The surface of HutD from Pectinatus that this binder covers is mostly beta strands and the loops between them, with a little helix alongside. The binder is a 66-residue miniprotein that lays an N-terminal loop and two helices across it. Nothing here is measured in a lab: the structures and the effects of all mutations are computed predictions.

The target sequence is MSAKIISAAECPVAEWGGGTTTQLYIWPHNSQYKDRSFKLRLSSATVTTNVSQFTELTGIDRILMSLDNVITLIHNGQETIKLMPFTAHFFDGADKTISYGCCTDFNVMLKHGAYKNAELFTDDSKNFVLETDCDYFIYVVAGKYKIVDGCKELTLCAGKLLHLDGHSASTVISTVESAKIVICKIEW

The starting binder is NGPDPDPERHVPTNEVLIEEIELVLASHEERKRQRRERGEKGAPEKDAAEAAEVAEIVRVLSAQIQ

The binder's loop runs past the target's W16 and along S52 to T55, while its helices lie near the target's V51, I74, G77 and Y100. Each design is made from, and compared with, the best one so far, called the reference.

## A glutamate in the first helix

What happens with E to A at position 20? The binder's E20 forms a salt bridge with the target's K96 and rests against I98.

The mutation is predicted to strengthen binding, and A20 joins the reference. Alanine only grazes I98, but the binder's V16 now meets the target's Q53 and its I57 meets T80, while its Q64 loses a hydrogen bond to T49. Exposed salt bridges are often worth little, and a smaller, uncharged residue may let the helices settle more comfortably.

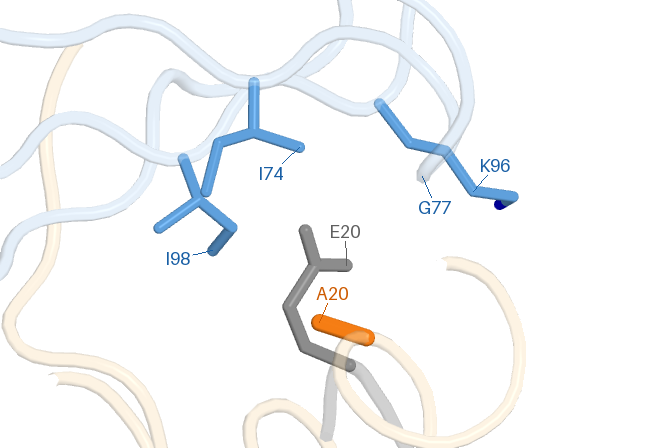
E to A at position 20 near the target's K96 and I98, with the old side chain gray, the new one orange and target residues blue. Only one of the repeated predictions is pictured each time, with dashes for its possible hydrogen bonds; a bond that most other predictions lack is treated as absent in the text.

## Tyrosine at position 23

How does L to Y at position 23 fare? The binder's leucine only brushes the target's N76 and G77.

This design scores far below the reference. Tyrosine lies against the target's I74, Q78 and E79 and hydrogen bonds to the backbone of the latter two. However, the binder shifts, and its E8 and H10 lose hydrogen bonds to the target's Y33 and T55. Making room for the ring probably disturbs the fit elsewhere.

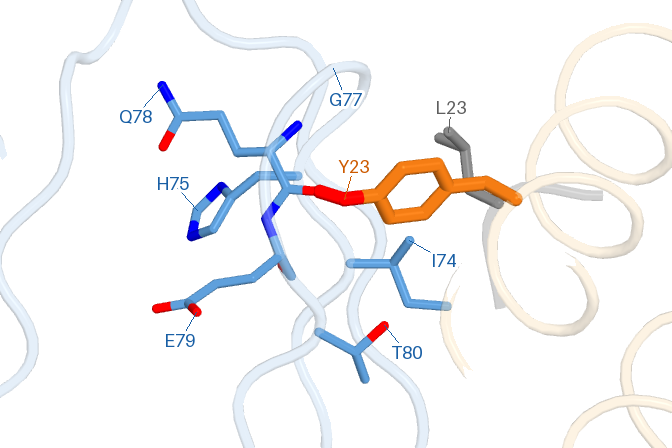
L to Y at position 23 near the target's I74, Q78 and E79, with the old binder overlaid on the new pose.

## Positions 10 and 16

What about H to S at position 10, together with V to Q at position 16? The binder's H10 pairs its backbone with the target's Q53, and also touches and hydrogen bonds to T55. Its V16 leans on Q53.

Predicted binding is about the same, so neither mutation is kept. S10 preserves the backbone pairing but loses T55, and Q16 hardly reaches Q53. The backbone may be what counts at position 10.

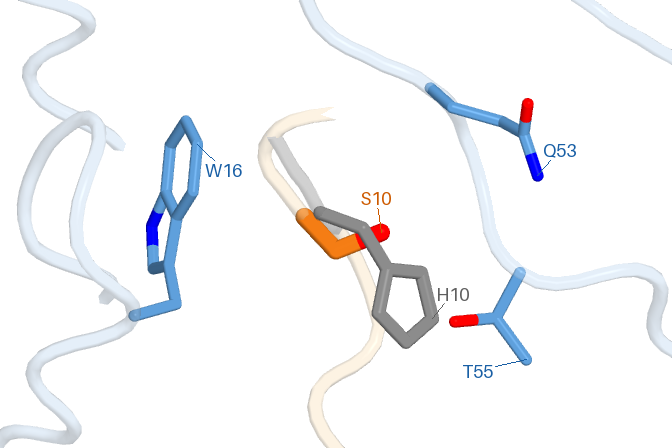
H to S at position 10, with the target's W16, Q53 and T55.

## Glutamine at position 23

What does L to Q at position 23 do? The binder's L23 still sits at the margin of the target's N76 and G77.

The result is a better predicted binder, and Q23 is carried forward. Glutamine makes the same faint contacts, so these do not explain the gain. Perhaps a flexible polar side chain suits this lightly covered spot better than a hydrophobic one.

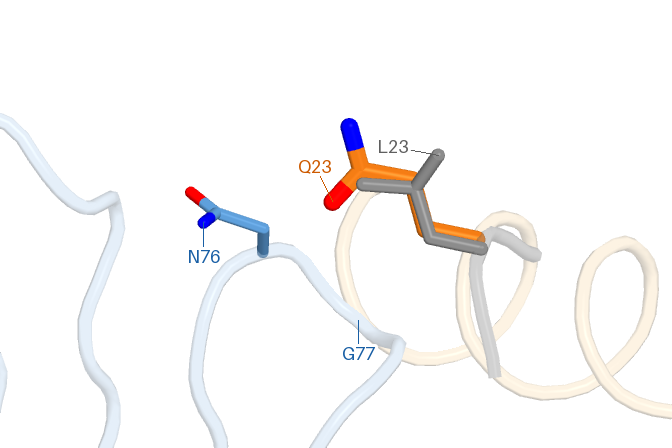
L to Q at position 23, beside the target's N76 and G77.

## Glycine in the loop

How does the binder respond to H to G at position 10? Its histidine touches the target's Q53 and T55 and hydrogen bonds to both, through the backbone in the case of Q53.

The design scores level with the reference, which keeps H10. Glycine retains only the backbone pairing with Q53. As with serine, that bond survives while the side chain appears dispensable.

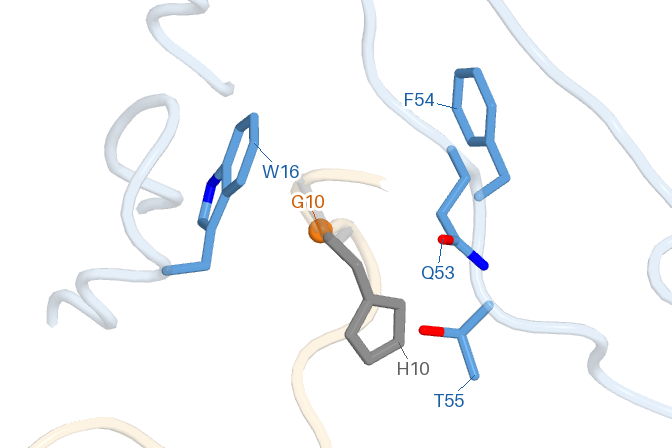
H to G at position 10, with the target's Q53, F54 and T55.

## Positions 8 and 64

What comes of E to V at position 8 plus Q to S at position 64? The binder's E8 touches the target's T21, Y33 and M109, forms a salt bridge with R41, hydrogen bonds to S43 and binds T55 through its backbone. Its Q64 rests on the target's V51.

The pair is expected neither to help nor to hurt, and is set aside. V8 gives up T21, R41 and S43 but keeps Y33, M109 and the backbone bonds, while S64 still reaches V51. Valine may compensate for the lost polar contacts by being cheaper to bury than a charge.

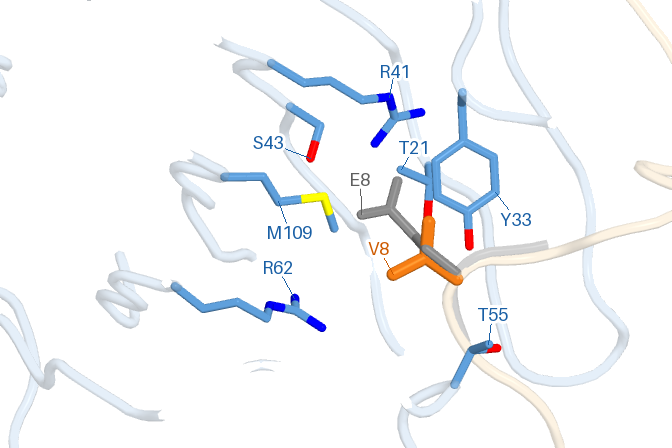
E to V at position 8, among the target's Y33, R41, S43, T55 and M109.

## Positions 7 and 9

What follows from P to L at position 7 and R to I at position 9? The binder's P7 lies on the target's W16, with a backbone hydrogen bond to T55. Its R9 lies against W16, S52 and F54, hydrogen bonds to S52 and forms a salt bridge with D105.

Together they are predicted to boost binding, and both enter the reference. L7 keeps proline's contacts and adds a backbone bond to the target's Y33. I9 touches W16, S52 and F54 without arginine's polar bonds. Nearby, the binder's P5 gains a backbone bond to the target's R36 as its D6 loses a salt bridge there. Hydrophobic side chains plausibly suit this aromatic patch, though neither mutation can be credited alone.

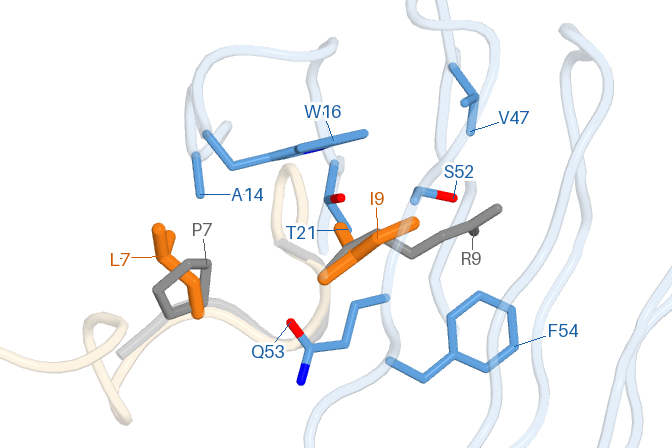
P to L at position 7 and R to I at position 9, around the target's W16, S52 and F54.

## A charge reversal

What is the effect of E to R at position 30? The binder's E30 has no lasting contact with the target.

Predicted binding hardly moves, and E30 stays. Arginine just skims the target's Q78, probably too lightly to matter.

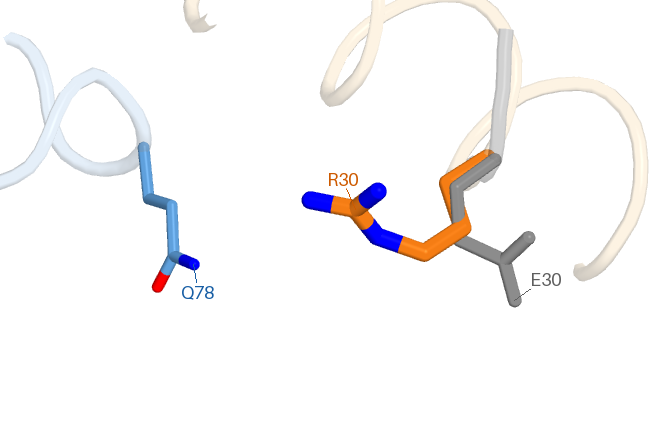
E to R at position 30, near the target's Q78.

## Lysine in the second helix

How does V to K at position 60 turn out? The binder's valine sits against the target's Y100.

It scores about even with the reference and is not adopted. Lysine also touches Y100, presumably with the hydrocarbon part of its side chain. Contact with the target's V51 passes from the binder's L61 to its L17, with no evident net benefit.

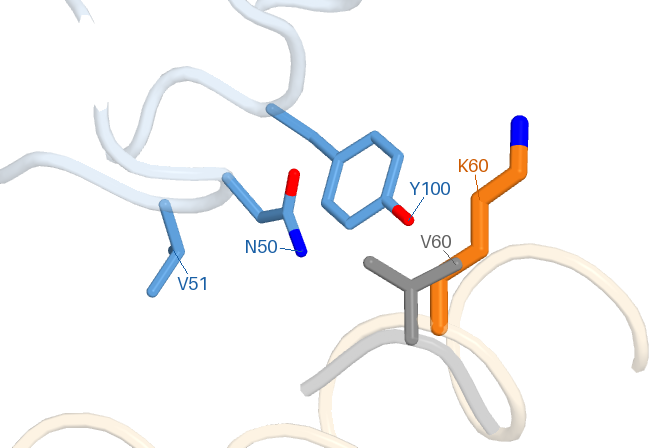
V to K at position 60, with the target's N50, V51 and Y100.

## Positions 12 and 53

What happens with P to A at position 12 and E to L at position 53? The binder's P12 nestles against the target's V51, S52 and Q53, while the binder's E53 only grazes T80.

This is a much poorer predicted binder, and both mutations are dropped. L53 settles onto T80, but A12 barely reaches proline's former partners. The binder's I9 also loses the target's S52, and its P5 loses R36. Removing proline's rigid ring may loosen the loop, although the leucine could share the blame.

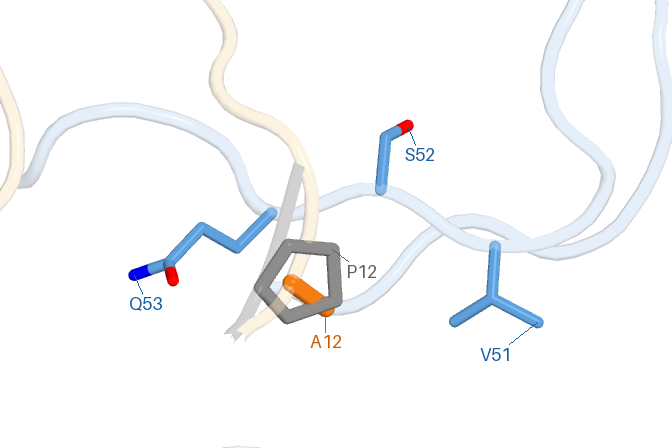
P to A at position 12, against the target's V51, S52 and Q53.

## An aspartate in the second helix

What about D to A at position 47? The binder's D47 makes no steady contact with the target.

No real change in binding is predicted, so D47 remains. Alanine finds no partner either, as expected this far from the interface.

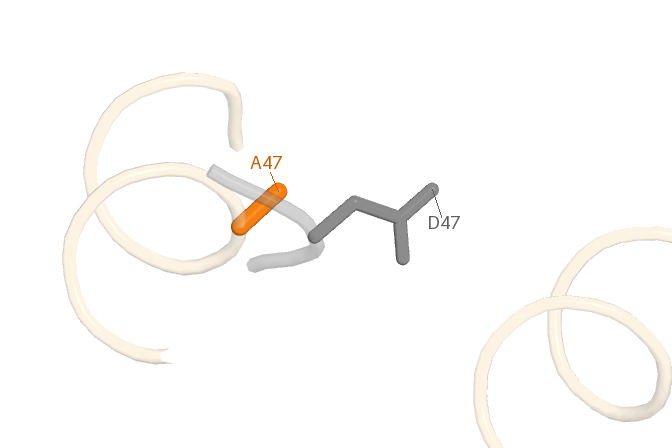
D to A at position 47, with no target residue close enough to draw.

## Aspartate at position 27

How does S to D at position 27 play out? The binder's serine hydrogen bonds to the backbone of the target's G77 and touches Q78.

The design scores much like the reference, which keeps S27. In a shifted pose, aspartate touches the target's E79 and T80 and hydrogen bonds to T80. The binder's T13 gains bonds to the target's Q53, while its H10, V11 and P12 each lose a contact. Gains and losses seem to cancel.

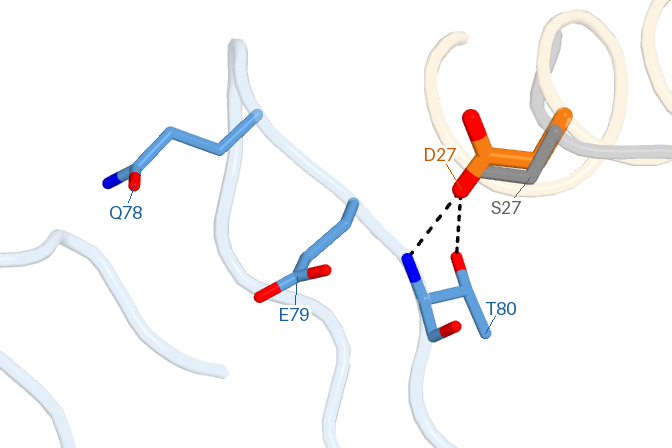
S to D at position 27 near the target's Q78, E79 and T80, with the old binder overlaid on the new pose.

## Near the N-terminus

What does P to A at position 5 do? The backbone of the binder's P5 hydrogen bonds to the target's R36.

Predicted binding holds steady, and the mutation is not kept. Alanine has no consistent target contact, which suggests that the R36 bond contributes little.

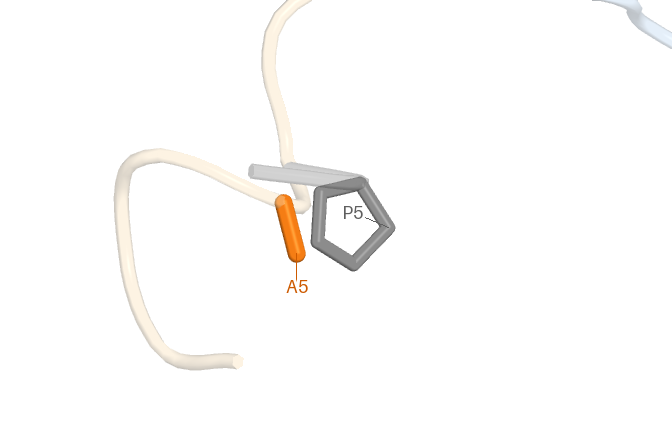
P to A at position 5, with no target residue close enough to draw.

## Positions 16 and 23

What comes of V to T at position 16 with Q to H at position 23? The binder's V16 rests on the target's Q53, and its Q23 lightly touches N76 and G77.

The combination is predicted to weaken binding, so the reference stands. T16 hydrogen bonds to Q53 and reaches the target's K96 and I98, while H23 hydrogen bonds along G77 to T80. Yet the binder shifts, its H10 losing the bond to the target's T55 and its V11 leaving W16. The echo of tyrosine suggests that rings fit poorly at position 23, but threonine's part cannot be separated.

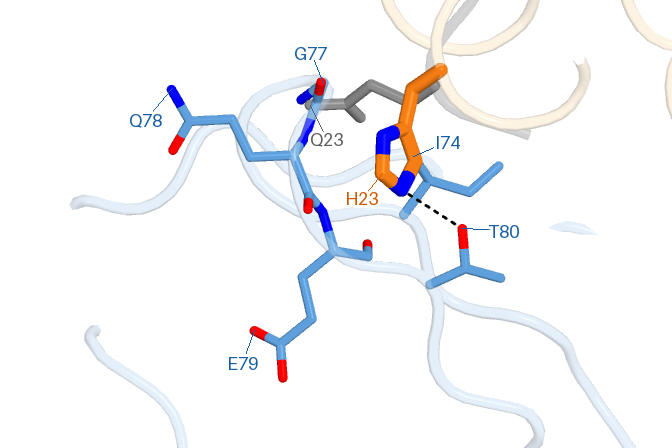
Q to H at position 23 near the target's G77 to T80, with the old binder overlaid on the new pose.

## Lysine at position 7

How does L to K at position 7 compare? The binder's leucine lies on the target's W16, and its backbone bonds to Y33 and T55.

The two designs score about alike, and L7 stays. Lysine keeps all those contacts and also touches the target's A14. Its long side chain can probably cover tryptophan much as leucine does.

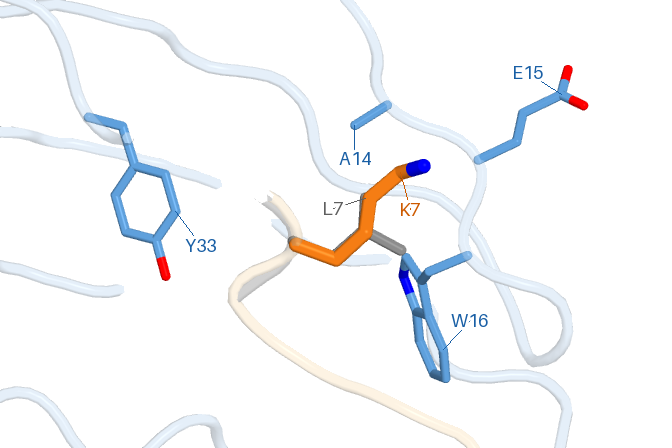
L to K at position 7, with the target's A14, W16 and Y33.

## Glutamate at position 16

What is the effect of V to E at position 16? The binder's valine leans against the target's Q53.

The mutation is expected to hurt and is left out. Glutamate still touches Q53, and the binder's E19 gains a salt bridge with the target's K96, but its H10 and I57 lose contacts with T55 and T80. Glutamine was tolerated here alongside S10, so the negative charge is a plausible culprit.

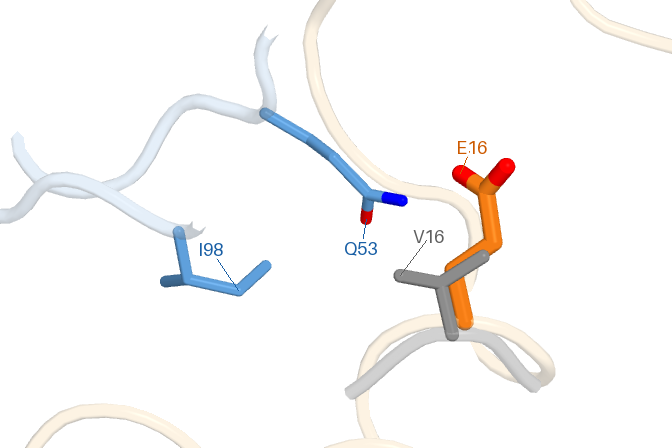
V to E at position 16, near the target's Q53 and I98.

## What the target favors

The best design carries P to L at position 7, R to I at position 9, E to A at position 20 and L to Q at position 23. It scores far above the start, with a confidently predicted interface.

Its sequence is NGPDPDLEIHVPTNEVLIEAIEQVLASHEERKRQRRERGEKGAPEKDAAEAAEVAEIVRVLSAQIQ

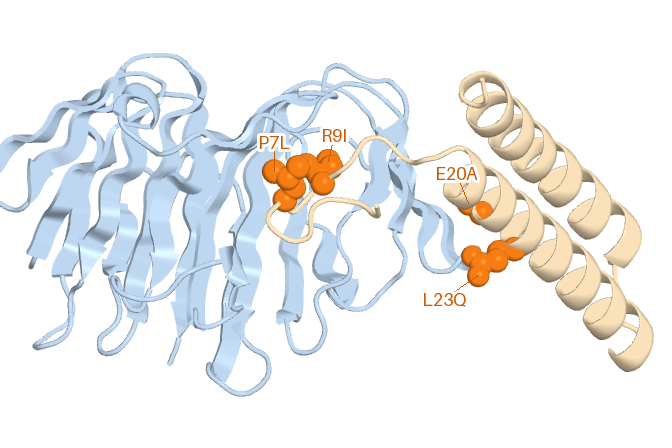
The whole final complex, with the target pale blue, the binder pale orange and the side chains that differ from the start as orange spheres.

The predictions favor a binder loop held to the target's Q53 and T55 by backbone bonds from positions 7, 8 and 10. They favor leucine or lysine at position 7 and isoleucine at 9, covering the target's W16 and F54. Position 8 accepts glutamate or, alongside S64, valine, and position 10 needs no particular side chain. Proline at 12 looks worth keeping, though it was only replaced as part of a pair.

In the helices, the binder's I57, V60 and L61 supply hydrophobic contact with the target's I74, Y100 and V51, and lysine can stand in at 60. The predictions prefer valine at 16, alanine at 20 and glutamine at 23. They argue against glutamate at 16 or 20 and against rings at 23, where extra local contacts come with a shifted pose and weaker predicted binding.